# Fitting a nanobody to a polymerase beta nucleotidyltransferase domain

Charged side chains need partners when they leave water, while hydrocarbon surfaces favor burial. This site on a bacterial polymerase beta nucleotidyltransferase domain-containing protein poses both problems at once: its strands display aspartates beside phenylalanines, with a loop and aliphatic helical residues nearby.

Target sequence: MAIKDTIEMVKDKIVHAVSPDKIILFGSQATGMATEESDIDMLVIWNSALNAHQRNMFLSRLFPGRDFSLDIFAFTNEESDKLKNVPGTILYEAFHNGIVIYG

Starting nanobody (VHH) sequence: QVQLQESGGGLVQPGGSLRLSCAASGFTVGLIRERWYRQAPGEEREFVAFINADSSDINYADSVKGRFTISRDNGKNTLYLQMNSLKPEDTAVYFCVAVDSFGYRSWGQGTQVTVSS

The predicted pose of the binder on its target:
């Protein structure tokens, strides 16, 4: 499966499962420096009563036994608004260098 | 931010084993994700292994599946990489990486693994 098709499948499954406000592709896949073996990095903006650990565990469990490298990070709108302009966070990286792929 | 320190690297013969450790310390608010990467001289950094906070999601690069095992000891705040059946191609500096609950990413300094006769 081509990496572009994998990204689309991952996005569609997340959207179906949690109806997020936004998904941002970031890291090497967003900058054009990726190889077929590179990580897929996604920031998911999802308002939930779950805490940060619970949100991240829920999303990572959507893809059991996968044969591709995938990093999914889930933060609420409130959390992302606080951190998207703080250098050193993945939110900063995603919002400044990422590509919105949903929302 | 968390501070990460790798250890356990060294020189080993092909077919041998090593166990790498990554100790986490410093200002922390909990880690949500941990990974191992490696980088050979003159090459790009390569993903090796991933583990989430409760060890329920673990993933490996194809090149190391069946030979390497990632694990963690939450009581010691330590990430491990057990490397078996080592090959010359596994020669690299190995780095641990963590992301905390505020989204900060931290890297270790790396530990050298050399596989040669």
């Amino acid at each position: 499966m081509a990496i572009k098709d994998t990204i689309e499948m991952v996005k569609d499954k997340i959207v179906h499962a949690v109806s997020p406000d936004k998904i941002i592709l970031f890291g090497s896949q967003a900058t054009g420096m990726a190889t077929e073996e590179s990580d897929i990095d996604m920031l998911v903006i999802w308002n939930s009563a779950l805490n940060a650990h619970q949100r991240n565990m829920f999303l990572s469990r959507l893809f059991p036994g996968r044969d591709f490298s995938l990093d999914i990070f889930a933060f609420t709108n409130e959390e992302s608004d606080k951190l998207k302009n703080v250098p050193g966070t993945i939110l900063y990286e995603a919002f400044h260098n990422g590509i919105v792929i949903y929302g | 931010q968390v501070q990460l320190q790798e250890s356990g690297g060294g020189l080993v013969q092909p077919g041998g084993s090593l166990r790498l450790s990554c100790a986490a310390s410093g200002f922390t608010v909990g880690l949500i994700r941990e990974r191992w990467y490696r980088q050979a001289p003159g090459e790009e950094r390569e993903f090796v292994a991933f583990i989430n906070a409760d060890s329920s999601d673990i993933n490996y690069a194809d090149s190391v599946k069946g030979r390497f095992t990632i694990s963690r000891d939450n009581g010691k705040n330590t990430l491990y990489l057990q490397m078996n059946s080592l090959k010359p191609e596994d020669t690299a500096v190995y780095f641990c990486v963590a992301v905390d609950s505020f989204g900060y990413r931290s890297w270790g300094q790396g530990t050298q693994v050399t596989v040669s006769s």

All structures and binding effects here come from computed models of the complex, and none is measured. Numbering is sequential along each chain and follows no antibody scheme. Each variant is built from and compared with the reference, the best design up to that point.

## The target's loop and acidic strands

Binder Tyr104, in CDR3, rests against target loop residues Val86, Gly88 and Thr89. What does Tyr104Phe do?

Prediction: Predicted affinity is higher, and this variant becomes the reference. Phenylalanine covers the same residues. The ring apparently supplies the useful contact, and dropping the hydroxyl may make it cheaper to bury.

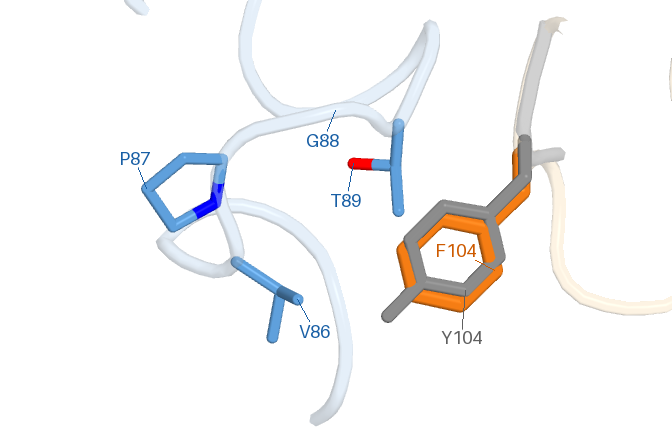
Tyr104Phe beside target Val86, Pro87, Gly88 and Thr89, with the old side chain gray, the new one orange and target residues blue. Each close-up shows one of several predicted models, with close polar atoms joined by dashes; some don't hold up in repeat predictions, and the text doesn't count them.

Binder Arg35, in CDR1, forms salt bridges with target Asp39 and Asp71, lies against the latter, and hydrogen bonds to Ser69. How does Arg35Lys fare?

Prediction: The substitution is predicted to be beneficial and is carried forward. Lysine keeps both salt bridges but gives up the other contacts, while binder Asp57 gains a hydrogen bond to target Ser60. A compact ammonium group may fit between these carboxylates more easily than a broad guanidinium.

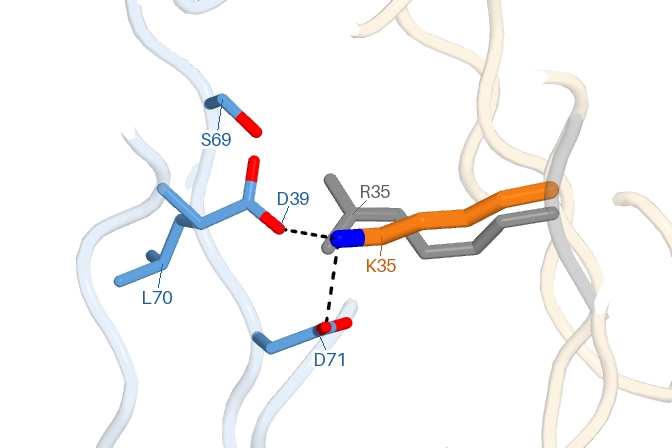
Arg35Lys with target Asp39, Ser69, Leu70 and Asp71.

## The helices and the hydrophobic patch

Binder Ile32 contacts target His53, Asn56 and Phe73, while binder Gly103 shares a backbone hydrogen bond with target Ile90. What follows from Ile32Asn/Gly103Leu?

Prediction: Predicted affinity is much lower, so the reference stands. Leu103 keeps the backbone bond and reaches target Phe75, Leu83 and Leu91, but Asn32 finds no steady partner. Among other shifts, binder Asn52 and Asp54 lose contacts with target Met57, Ser60 and Arg61, and binder Asp62 approaches the like-charged target Asp67. This rearrangement may outweigh the new packing, though neither substitution can be blamed alone.

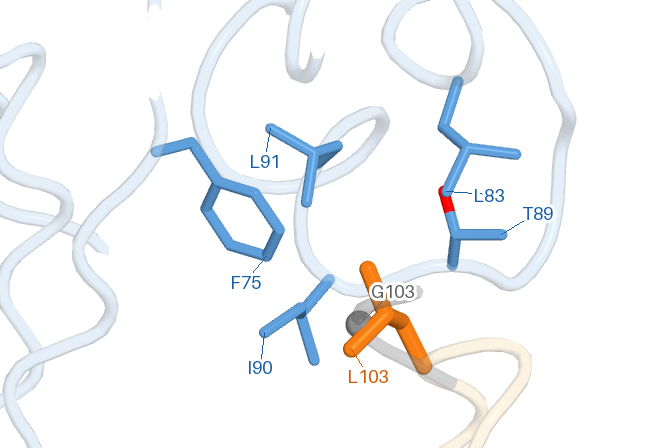
Gly103Leu with target Phe75, Leu83, Ile90 and Leu91.

Binder Gly30 only grazes target His53. What is the effect of Gly30Lys?

Prediction: Lysine is predicted to be deleterious and is not kept. It too only brushes His53, so the contacts do not explain the result. A long, charged side chain may be awkward at this edge.

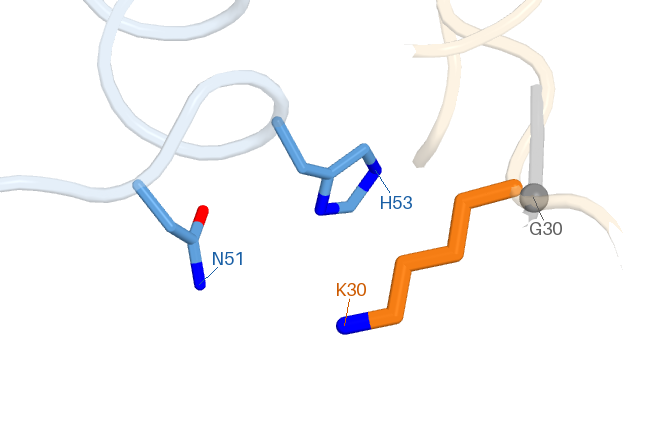
Gly30Lys near target Asn51 and His53.

Binder Phe102 lightly touches target Phe75, Leu83, Thr89 and Leu91, while binder Phe104 covers Val86, Gly88 and Thr89. How does Phe102Ile/Phe104Glu compare?

Prediction: The pair is predicted to be strongly deleterious and is dropped. Ile102 retains the light contacts, but Glu104 leaves Val86 and scarcely meets Gly88 and Thr89. Replacing a well-seated ring with a carboxylate is the likelier cause, although this variant does not isolate it.

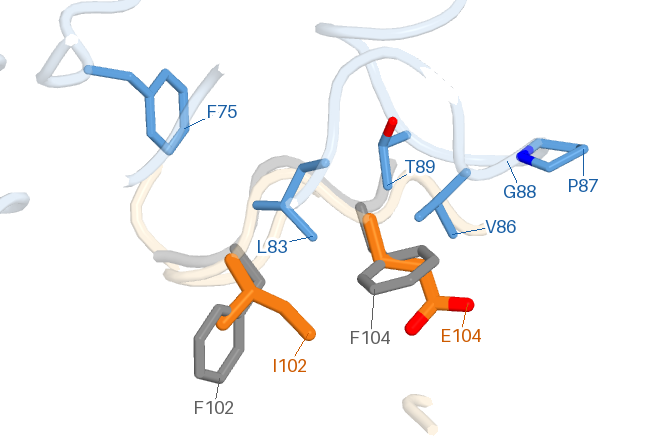
Phe102Ile/Phe104Glu with target Phe75, Leu83, Val86, Gly88 and Thr89.

## The strand face and its borders

Binder Lys35 pairs with target Asp39 and Asp71, and binder Phe102 skims the patch around target Leu83. What happens with Lys35Arg/Phe102Gly?

Prediction: Predicted affinity is lower, and the reference is unchanged. Arginine regains its earlier contacts, Gly102 loses touch with target Phe75 and Leu91, and binder Ile32 leaves target Phe73. Reversing the favorable Arg35Lys could account for the decline, so the cost of removing the ring is unclear.

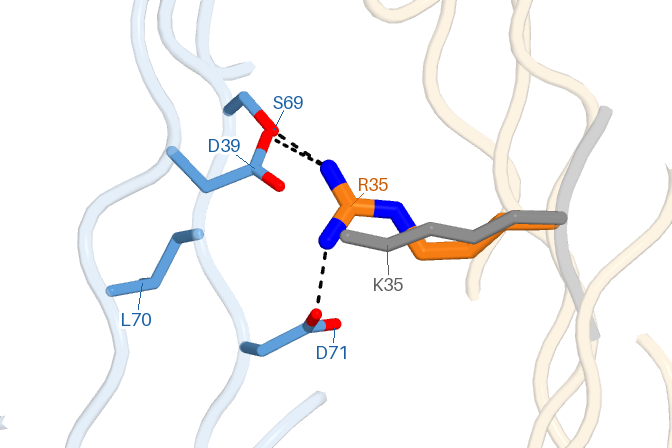
Lys35Arg with target Asp39, Ser69, Leu70 and Asp71.

Binder Phe50, in CDR2, makes glancing contact with target Ser60, Arg66, Leu70 and Asp71. What does Phe50Tyr change?

Prediction: It is predicted to be neutral, and phenylalanine stays. Tyrosine remains loosely placed, and its hydroxyl gains no hydrogen bond to the target, which may be why it adds nothing. Binder Ile32 and Asp57 lose contacts with target His53 and Ser60, respectively, at no evident net cost.

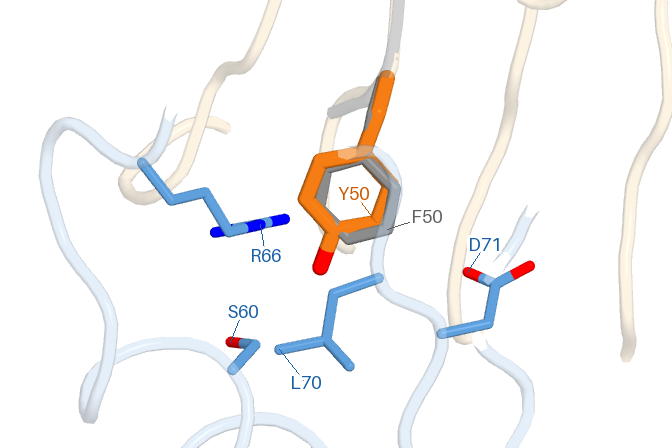
Phe50Tyr with target Ser60, Arg66, Leu70 and Asp71.

Binder Gly103 bonds through its backbone to target Ile90, while binder Arg105 leans on Ile90 and forms a salt bridge with Glu93. What is expected of Gly103Tyr/Arg105Lys?

Prediction: Together they are predicted to be beneficial, and both enter the reference. Tyr103 keeps the backbone bond and nestles among target Phe73, Phe75, Leu83, Ile90 and Leu91. Lys105 preserves arginine's contacts and adds a backbone hydrogen bond to target Gly88. Elsewhere, binder Lys35 gains a salt bridge to target Asp41 and binder Asn59 meets target Ser69, while binder Ile32 loses its packing. Covering the hydrophobic patch plausibly helps, but the credit belongs to the pair.

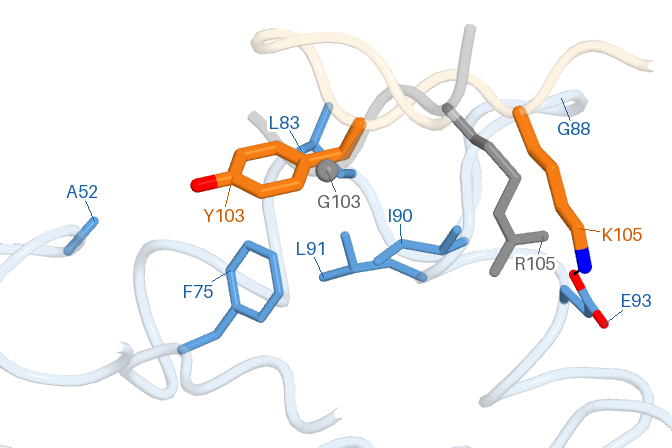
Gly103Tyr/Arg105Lys with target Phe75, Leu83, Gly88, Ile90, Leu91 and Glu93.

Binder Asp57 forms a salt bridge with target Arg66, and binder Tyr103 occupies the hydrophobic patch. How does Asp57Glu/Tyr103Arg fare?

Prediction: Predicted affinity is far lower, and the variant is set aside. The binder cannot be placed reliably, so its contacts are unknown. Putting a charge among nonpolar residues is probably costly, though the longer acid at position 57 may contribute.

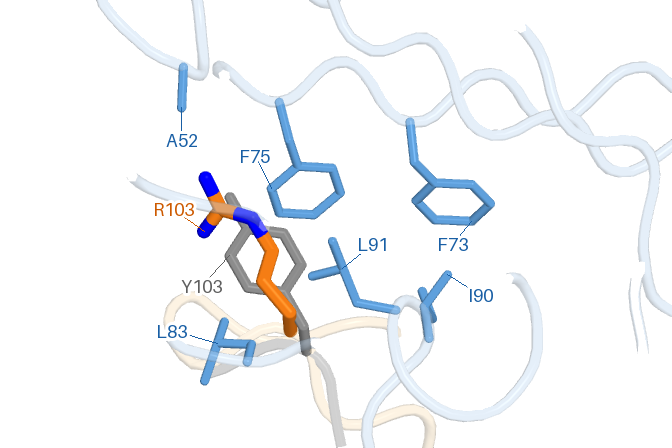
Tyr103Arg with target Phe73, Phe75, Leu83, Ile90 and Leu91.

## The CDR1 edge and the CDR3 rings

Binder Gly30 has no steady target contact in the current reference. What does Gly30Ser do?

Prediction: Predicted affinity is about the same, and glycine is retained. Serine also finds no lasting partner, suggesting that a small polar group here simply stays in water.

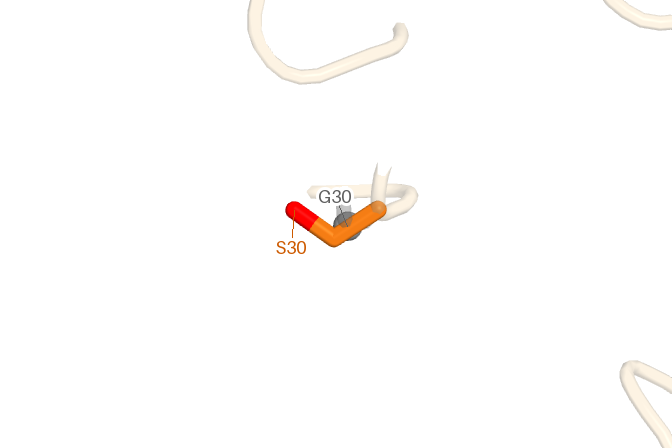
Gly30Ser, with no target residue close enough to be drawn.

Binder Tyr103 sits among target Phe73, Phe75, Leu83, Ile90 and Leu91, and binder Phe104 lies along Val86, Gly88 and Thr89. What results from Tyr103Phe/Phe104Trp?

Prediction: Although both remain aromatic, the variant is predicted to be strongly deleterious and is discarded. No dependable binding geometry emerges to explain why. Tryptophan may be too bulky for the loop, or the hydroxyl at position 103 may matter.

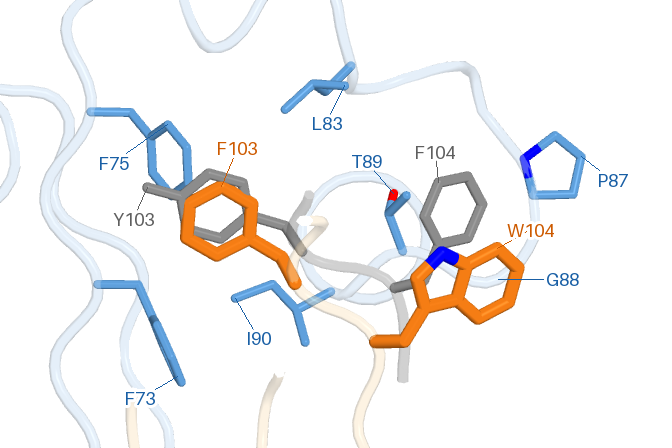
Tyr103Phe/Phe104Trp with target Phe73, Phe75, Leu83, Gly88 and Thr89.

## The central strand and flanking loops

Binder Arg33 lies against target Asp71 and Phe73, forms a salt bridge with Asp71, and hydrogen bonds to the Ile72 backbone. How does Arg33Lys compare?

Prediction: Predicted affinity is much lower, so arginine stays. Lysine keeps the Ile72 bond and Phe73 contact but loses Asp71, as does binder Phe50. Arginine's longer reach and multiple hydrogen bond donors probably let it engage the acid and the backbone together. The exchange favored at position 35 thus does not transfer to position 33.

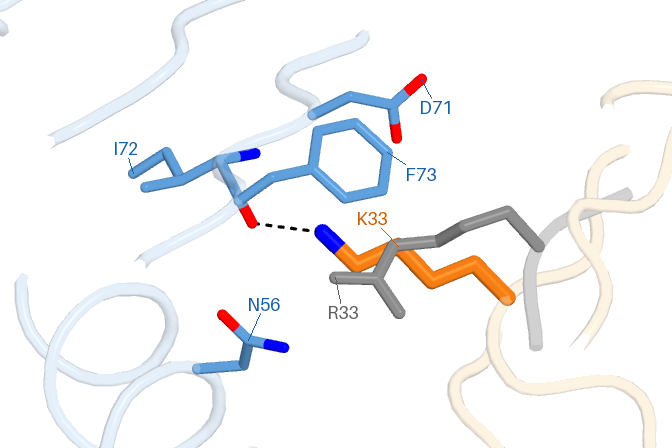
Arg33Lys with target Asn56, Asp71, Ile72 and Phe73.

Binder Phe50 rests on target Asp71 in the reference, and binder Asp57 pairs with target Arg66. What is the effect of Phe50Thr/Asp57Asn?

Prediction: This combination is predicted to be highly deleterious and is not adopted. Thr50 hardly reaches target Ser69 and Asp71, and Asn57 replaces the salt bridge with a hydrogen bond. Binder Arg33 and Val99 both leave target Phe73, and Arg33 loses its Ile72 bond. Lost bulk, lost charge or both may loosen the fit along the strand.

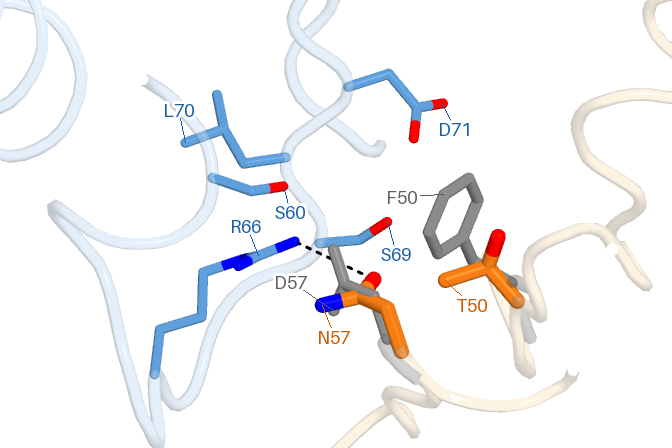
Phe50Thr/Asp57Asn with target Ser60, Arg66, Ser69 and Asp71.

Binder Asn59 touches target Ser69, while binder Val99 fits against target Phe73 and Ile90. What follows from Asn59Phe/Val99Met?

Prediction: The reference stands, as predicted affinity is far lower. Phe59 spreads over target Asp67, Phe68 and Ser69, and Met99 keeps valine's partners. However, binder Phe47, Phe50 and Tyr103 lose contact with target Asp39, Asp71 and Leu91, respectively. Either larger side chain may prop the surfaces apart.

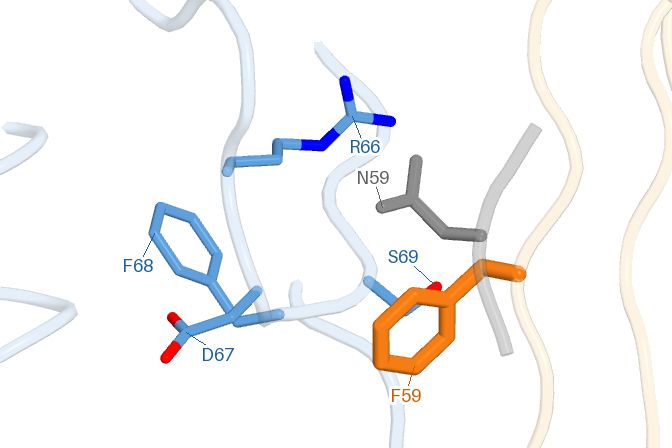
Asn59Phe with target Arg66, Asp67, Phe68 and Ser69.

With binder Val99 seated against target Phe73 and Ile90, what does Val99Asn do?

Prediction: Asparagine is predicted to be severely deleterious, and valine remains. The modelled complex is too uncertain to assign contacts. Since the side chains are similar in size, the likely problem is burying a polar amide against hydrocarbon.

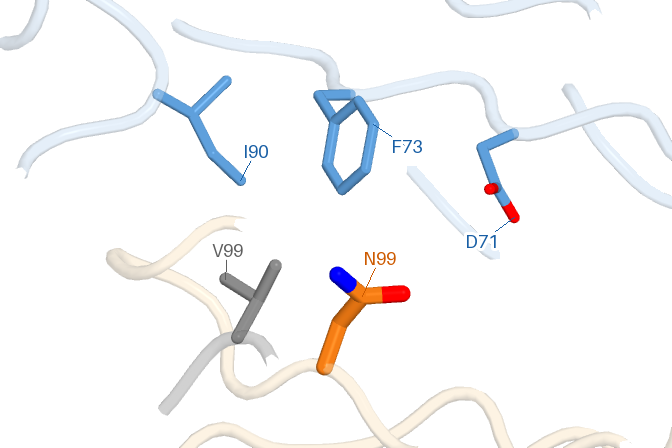
Val99Asn with target Asp71, Phe73 and Ile90.

Binder Phe104 covers target Val86, Gly88 and Thr89. How does Phe104Ser fare?

Prediction: Predicted affinity is much lower, and the substitution is not kept. Serine only brushes Gly88 and Thr89, while binder Lys105 and Asn59 lose their packing against target Ile90 and Ser69, respectively. The ring probably both covers the loop and steadies the surrounding interface.

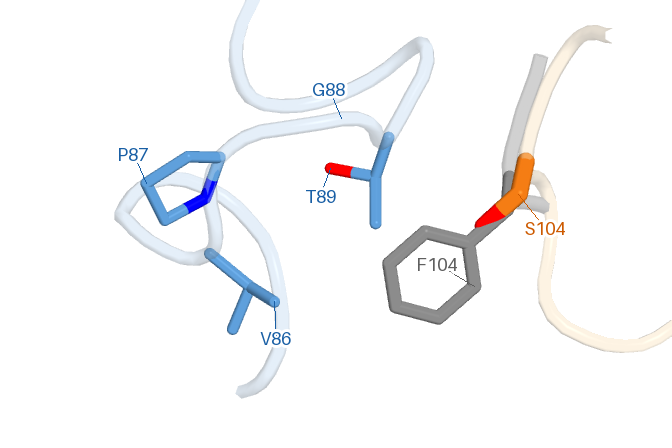
Phe104Ser with target Val86, Pro87, Gly88 and Thr89.

## The whole interface

The best design overall carries Arg35Lys/Gly103Tyr/Tyr104Phe/Arg105Lys. Its predicted affinity is far higher than that of the starting nanobody, and its interface is modelled with moderate confidence.

Final sequence: QVQLQESGGGLVQPGGSLRLSCAASGFTVGLIREKWYRQAPGEEREFVAFINADSSDINYADSVKGRFTISRDNGKNTLYLQMNSLKPEDTAVYFCVAVDSFYFKSWGQGTQVTVSS

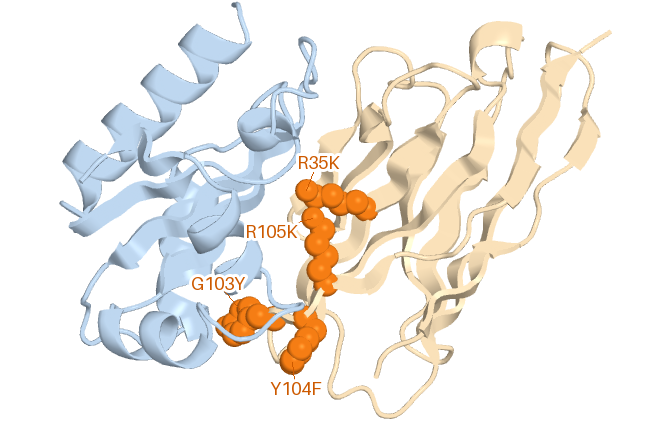
The final complex, with the target pale blue, the binder pale orange and side chains that differ from the start as orange spheres.

On the target's acidic strands, the predictions favor positive charges of particular shapes: arginine at binder position 33 for Asp71 and the Ile72 backbone, and lysine at 35 for Asp39 and Asp41. They also favor keeping binder Phe50 against target Asp71 and binder Asp57 opposite target Arg66, although that evidence comes from paired substitutions, and tyrosine is tolerated at 50.

On the nonpolar side, they favor compact valine at binder position 99 against target Phe73 and Ile90, and phenylalanine at 104 over the loop. Binder Tyr103 and Lys105 are favored together, covering the hydrophobic patch, pairing with target Glu93 and bonding to the backbones of target Ile90 and Gly88.

The predictions argue against lysine at binder positions 30 and 33, and against small polar residues at 99 and 104. With less certainty about the individual causes, they also disfavor charge at 103 or 104 and extra bulk at 59, 99 or 104.